The binder covered a surface of the OsmC protein formed mainly by helices and bordered by loops and strands. Much of this surface was nonpolar, with charged side chains at its edge. All structures and binding effects described here came from computation, and none was measured.

Target sequence: MSITKKASAHWEGDLKTGIGSISTETGVLREAPYGFKARFEGGRGTNPEELIGAAHAGCFSMAFSMILGEAGLKADSIDTNAEVTLDQVDGGFAITAVHLILKARIPGASQQQFDELSQKAKEGCPVSKVLNARISLEATLLG

Starting binder, an 81-residue minibinder: SDDDKDEKAVLMAAMGMLTVAKIAILAKAEGASKEDIKALRKLMRKIYDEQASESKNKENIEWLRKIYEEYDKILEELINS

Modelled complex:
Amino acid sequence: MSITKKASAHWEGDLKTGIGSISTETGVLREAPYGFKARFEGGRGTNPEELIGAAHAGCFSMAFSMILGEAGLKADSIDTNAEVTLDQVDGGFAITAVHLILKARIPGASQQQFDELSQKAKEGCPVSKVLNARISLEATLLG
Amino acid sequence: SDDDKDEKAVLMAAMGMLTVAKIAILAKAEGASKEDIKALRKLMRKIYDEQASESKNKENIEWLRKIYEEYDKILEELINS
């Protein structure tokens, strides 16, 4: 059995100043920008700390969902933001802290359960366990 | 039980590795540099190493290793593409 996945690209302009976009069949990417400037000259694109932040927020959300399930709870929604701090250390820059901001709607959860389980998720999250950084959590149980 | 706790920890580590790999795939499509993808690959390796060192269940470690190797190959291909 073979499976075909499709994607497309659009490009305008020359190599150094052009603007491109990428789309995937499933819509995971929809005209996502790419190009030479995004990679080297501070244009649109990504950087390691932003990507690590995204991985942390995603990992925390899945860890929290699993921990909620162990307690018999299921969230209607979990929204996690990560704020990654870079500081200059030893002649370079390092991630020194990540502040996680959680907002969740969880039918049946008490505030005490939410506080305990979200802290457990912060500590048990695989990314939290391996970052050499301060990890903090601001958690809000939505009514 | 200790076996239940190990299984849950291994599953959580696998979810972490999956999340890192998915971010790397998306970031490559957004124009992320080879260096960016290498940083995510290093993070995924640290997640694997940490859980493999903590786990005492050989079958769970082997399962996690297979997942790690599959995603590590994907990240390697992204770096070299």

The binder met the target with two helices. The first ran from target M66 and E70, past G58, to L51. The second extended from target T46 and P48, across I52 and V127, to K129 and V130. Each mutant was compared with the parent sequence, meaning the best design up to that point.

## Mutant 1

M12N+G31D+D36Q was predicted to bind worse than the parent sequence and was dropped. Binder M12, in the first helix, had rested against target A63, M66 and P126. Binder D36, in the second, had hydrogen-bonded to target T46 and touched N47, P48 and L51, whereas loop residue G31 had no stable contact. The mutant could not be placed reliably on the target. A short, polar asparagine seems a poor replacement for methionine on a nonpolar patch, but the three changes were not separated.

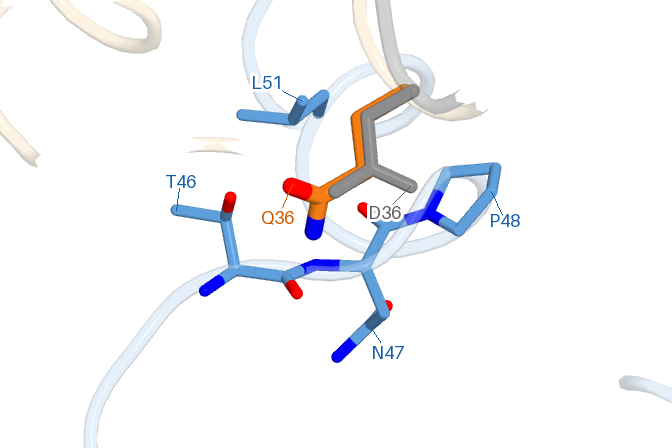
D36Q overlaid on the parent pose beside target T46, N47, P48 and L51, with the old side chain in gray, the new one in orange and target residues in blue. Each close-up shows one of several predicted models, with close polar atoms joined by dashes; only those that persist from model to model count as bonds in the text.

## Mutant 2

E30Y left predicted affinity about the same, and the parent sequence was retained. Binder E30, at the end of the first helix, had only grazed target G45. The tyrosine lay against target V28, F40, E41, G42 and G43 and formed a hydrogen bond with the E41 backbone. Elsewhere, binder L26 lost target L29, and binder L40 lost target I52. These losses may have offset what the aromatic ring gained at the rim.

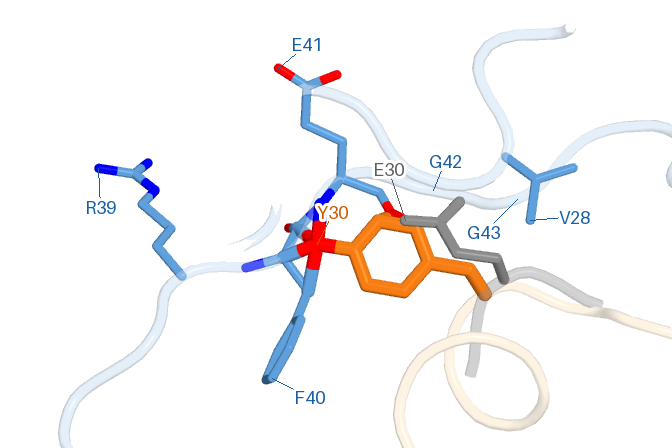
E30Y with target V28, R39, F40, E41, G42 and G43, the old binder overlaid on the new pose.

## Mutant 3

With G16N+K34F+A39K, the modelled interaction got weaker, and the changes were discarded. Binder G16 had sat at the limit of contact with target C59 and P126, and binder A39 had brushed target P48. Binder K34 had no consistent partner. No dependable binding geometry emerged for the mutant. Glycine and alanine let a helix approach a surface closely, so the larger asparagine or lysine may have crowded the interface.

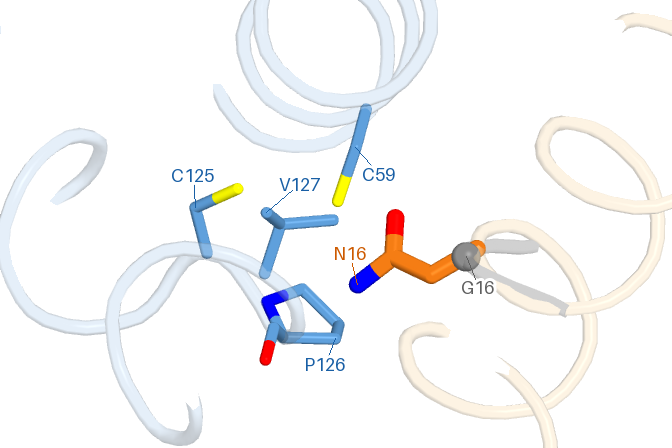
G16N overlaid on the parent pose near target C59, C125, P126 and V127.

## Mutant 4

A27H+S33H+Q51N ranked worse and was not kept. In the parent sequence, the methyl group of binder A27 met target L51. Binder S33, in the loop between the helices, made no lasting contact, and binder Q51 lay just within reach of target K129. The mutant's position on the target was uncertain. A histidine ring might not have fitted where alanine met the leucine, though either of the other changes could have contributed.

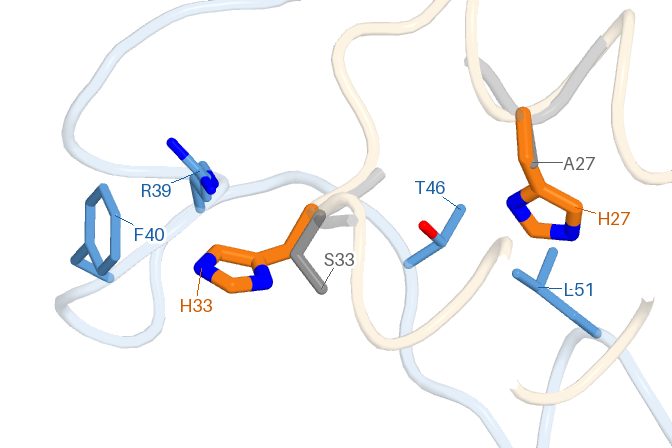
A27H and S33H overlaid on the parent pose with target R39, F40, T46 and L51.

## Mutant 5

Predicted affinity decreased with A27T+E30K+D36M, so the parent sequence stood. Binder A27 and D36 had both contacted target L51, and the methionine could not supply the aspartate's side-chain hydrogen bond to target T46. E30K reversed a charge at the margin, near target G45. The mutant had no well-defined pose. Added bulk at two positions around target L51 was one possible cause, but no single change could be blamed.

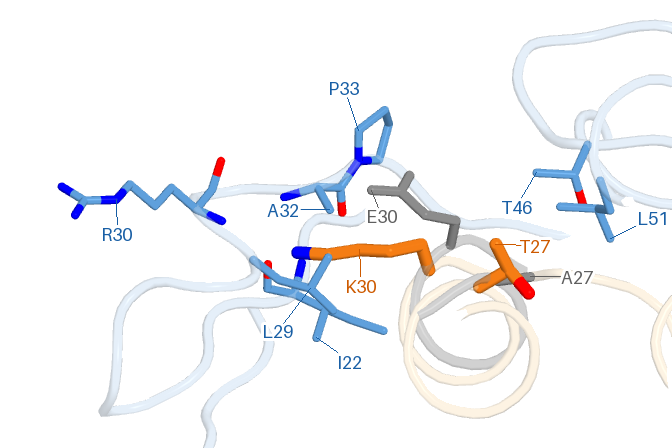
E30K and A27T overlaid on the parent pose with target I22, L29, R30, A32, P33, T46 and L51.

## Mutant 6

The single change Q51E was predicted to bind worse and was rejected. Binder Q51, in the second helix, had made only glancing contact with target K129, which already formed a salt bridge with binder E54. Another carboxylate near that lysine might have seemed favorable, yet the mutant yielded no trustworthy complex. The contacts did not explain this result.

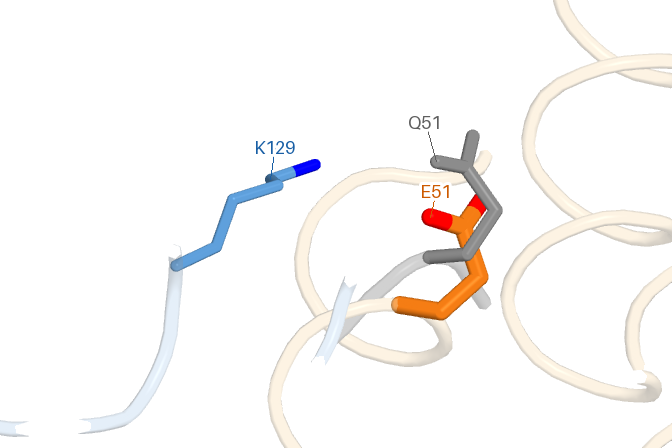
Q51E and target K129.

## Mutant 7

K8R+A32S+Q51S weakened the modelled interaction and was set aside. Binder K8, early in the first helix, had lain along target M66 and E70 and formed a salt bridge with the latter. Binder A32 and Q51 had been marginal neighbors of target T46 and K129, respectively. Although arginine preserved the positive charge, the mutant could not be positioned with confidence. All three replacements of binder Q51 had now ranked worse, but only Q51E had been tested alone.

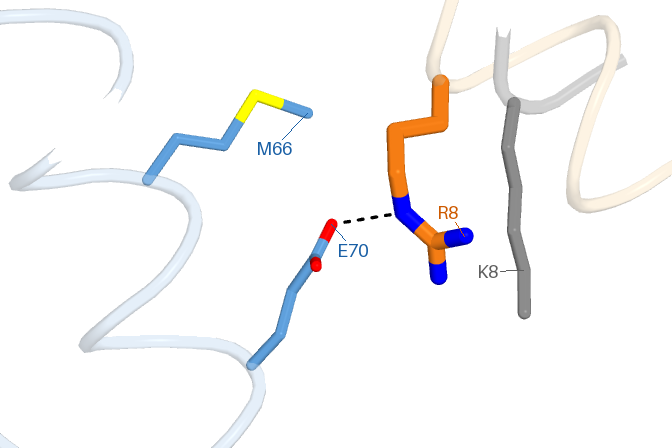
K8R with target M66 and E70.

## Mutant 8

A29E+G31D+L40Y ranked worse than the parent sequence, which was kept. Binder L40, in the second helix, had nestled against target L51 and I52, while binder A29 and G31 had no persistent contacts. The mutant's binding mode was unresolved. Tyrosine may have been too large for this aliphatic patch. Alternatively, replacing a flexible glycine could have strained the binder's loop, a possibility shared with mutant 1.

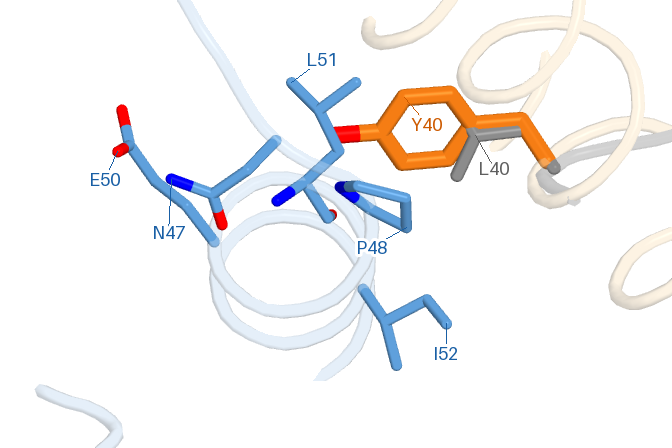
L40Y overlaid on the parent pose near target N47, P48, E50, L51 and I52.

## Mutant 9

L18K+D36A+L40V was predicted to bind better and became the parent sequence. Binder A36 gave up the aspartate's hydrogen bond to target T46 but still met N47, P48 and L51. Binder V40 kept target L51 and lost I52, and binder position 18 had no regular target contact as either leucine or lysine. In the first helix, binder T19 gained target C59.

Smaller side chains at 36 and 40 may have let the binder settle more closely, and alanine would avoid burying a charge beside target P48 and L51. The gain could not be assigned to one change, but the hydrogen bond was evidently dispensable in this combination.

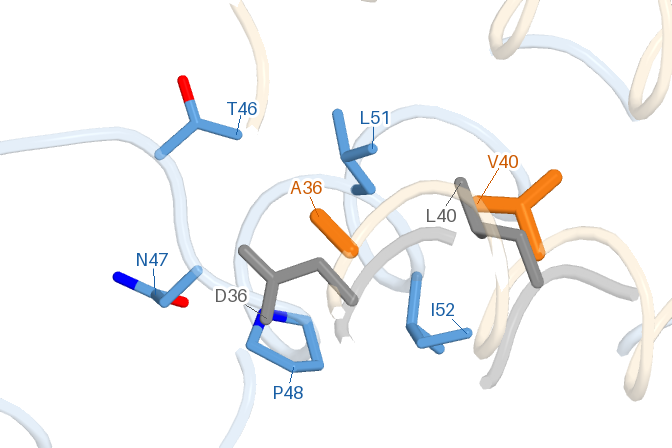
D36A and L40V with target T46, N47, P48, L51 and I52.

## Mutant 10

K46R+E50Y+N57S ranked about level with the parent sequence and was not adopted. Binder R46 kept the lysine's contact with target V130 and added a hydrogen bond to its backbone. Binder Y50 touched target K129 as well as V130, which the glutamate had already reached. Binder position 57, in a loop, stayed without a stable partner. Meanwhile, the salt bridge from binder E54 to target K129 disappeared, so this edge of the interface seemed to have traded one interaction for others.

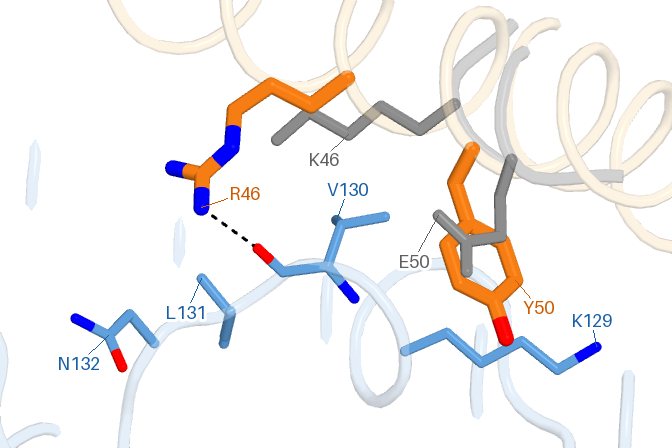
E50Y and K46R with target K129, V130, L131 and N132.

## Mutant 11

A32L+L43K+E54K caused a large decrease in predicted affinity and was discarded. Binder L43 had filled the space between target I52 and V127, binder E54 had paired with target K129, and binder A32 had skimmed target T46 and L51. No credible pose was obtained. L43K put a charge on a hydrophobic patch, and E54K replaced an attraction with a likely repulsion. Either could have been costly, as could the extra bulk in the loop.

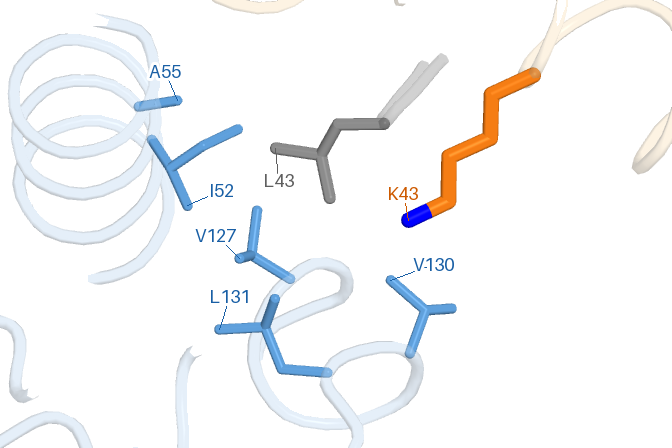
L43K overlaid on the parent pose among target I52, A55, V127, V130 and L131.

## Mutant 12

I23T ranked far better, and this mutant became the parent sequence. In the preceding parent, binder I23, in the first helix, had contacted target A54 and A55. Threonine kept both and also reached target L51. The binder shifted on the target, so that binder M12 gained target M62 and binder K8 no longer lay against target E70.

Threonine retains the branched shape of isoleucine but is shorter. Because no hydrogen bond to the target appeared at this position, the benefit probably came from a better fit against the two alanines and the accompanying reseating of the binder.

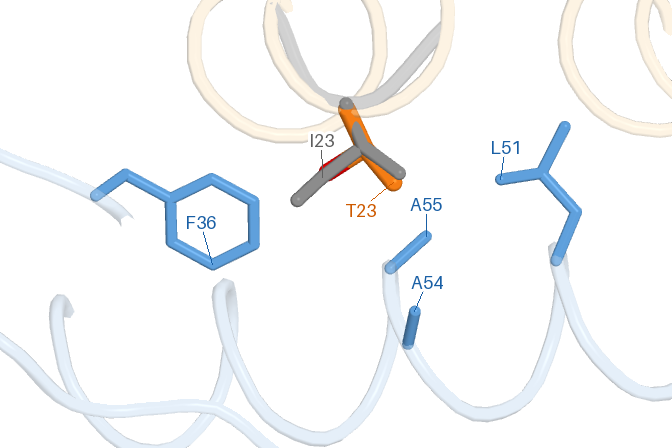
I23T with target F36, L51, A54 and A55, the old binder overlaid on the new pose.

## Mutant 13

The modelled interaction became much weaker with L26K, which was not retained. In the parent sequence, binder L26 in the first helix leaned on the ring of target F36, a strand residue. The lysine mutant had no reliable placement. Since this was the only change, the result suggested that the position needed a nonpolar partner for the phenylalanine and tolerated a charged group poorly.

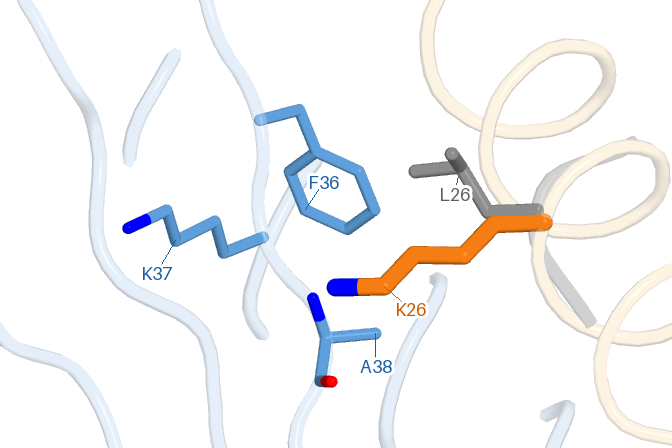
L26K overlaid on the parent pose beside target F36, K37 and A38.

## Mutant 14

K8V+A13Q+E54L was predicted to bind far worse, leaving the parent sequence unchanged. By this stage binder K8 had only slight contact with target E70, as did binder A13 with target P126, while binder E54 still formed its salt bridge with target K129. The mutant's orientation could not be established. Loss of charge pairing or crowding by the glutamine could have been responsible. The salt bridge alone was a doubtful explanation, because mutant 10 had lost it without a net penalty.

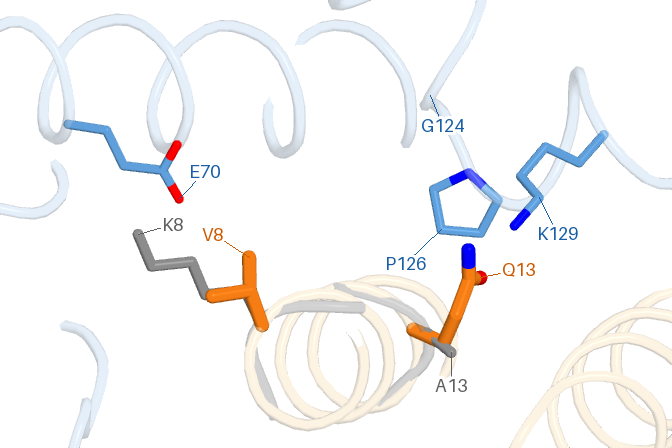
K8V and A13Q overlaid on the parent pose with target E70, G124, P126 and K129.

## Mutant 15

Predicted affinity fell sharply with A24Y, and the change was dropped. Binder A24 lay next to T23 in the first helix and made only faint contact with target L51. No convincing complex was modelled with tyrosine there. The light contact did not necessarily mean free space, and the ring may have collided with the target or with the binder's own second helix.

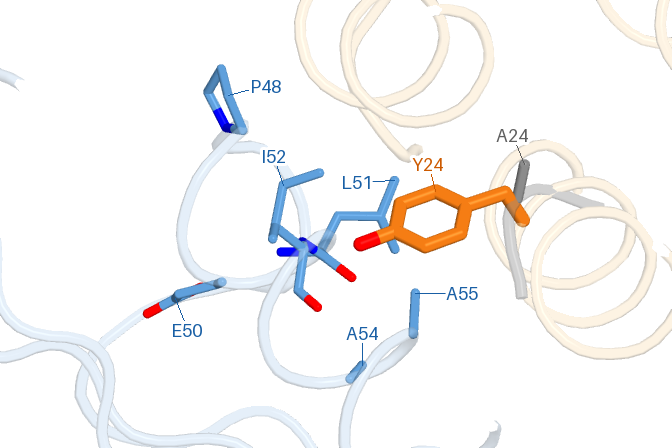
A24Y overlaid on the parent pose near target P48, E50, L51, I52, A54 and A55.

## Mutant 16

A24N ranked far worse than the parent sequence and was rejected. The alanine beside target L51 was replaced by a polar amide, and the binder's placement was again uncertain. Asparagine and tyrosine differ greatly, but both exceed alanine in size and carry polar groups. Together they suggested a confined site suited to a small, nonpolar, helix-favoring residue.

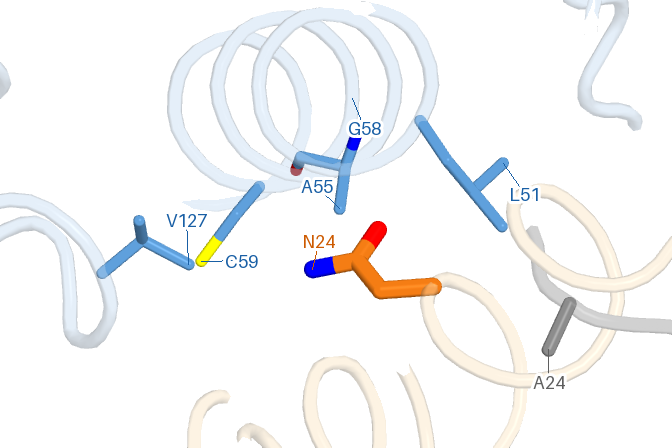
A24N overlaid on the parent pose near target L51, A55, G58, C59 and V127.

## Final design and target preferences

The best design was mutant 12, carrying L18K+I23T+D36A+L40V. It ranked far better than the starting binder, and its interface was predicted with confidence.

Final sequence: SDDDKDEKAVLMAAMGMKTVAKTAILAKAEGASKEAIKAVRKLMRKIYDEQASESKNKENIEWLRKIYEEYDKILEELINS

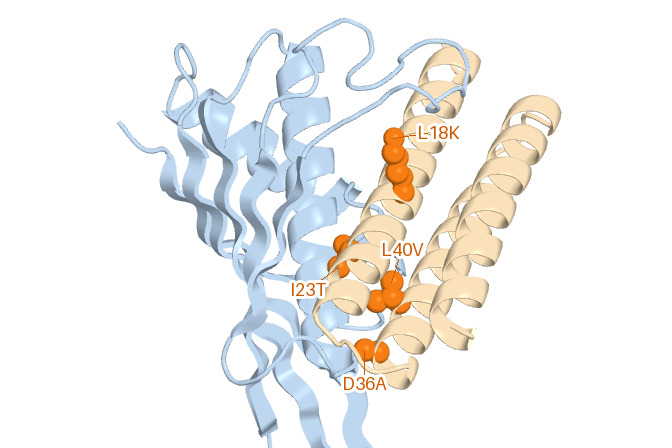
The whole final complex, with the target in pale blue, the binder in pale orange and side chains differing from the start as orange spheres.

The predictions favored compact side chains around target L51, which was contacted by binder T23, A27, A36 and V40. The clearest evidence came from single changes, which supported threonine over isoleucine at binder position 23 and alanine at 24. Support for A36 and V40 came only from a combined mutant. Nearby, binder T19 covered target G58 and C59, A39 met P48 and I52, and loop residue S33 hydrogen-bonded to T46.

Larger hydrophobic side chains carried the flanks of the modelled interface. Binder L11, M12 and M15 covered the patch around target M62 and M66, L26 met F36, L43 met I52 and V127, and I47 met P126. Of these, only L26 was tested alone. At the edge, binder K46 and E50 lay against target V130, and E54 paired with K129.

The predictions argued against lysine at binder position 26, larger or polar residues at 24, and glutamate at 51. Less directly, they disfavored polar or charged residues at 12 and 43 and added bulk at 16, 27, 36, 39 and 40. Extra rim contacts from tyrosine or arginine brought no net predicted gain, whereas both advances included smaller side chains facing the target helix that bears L51.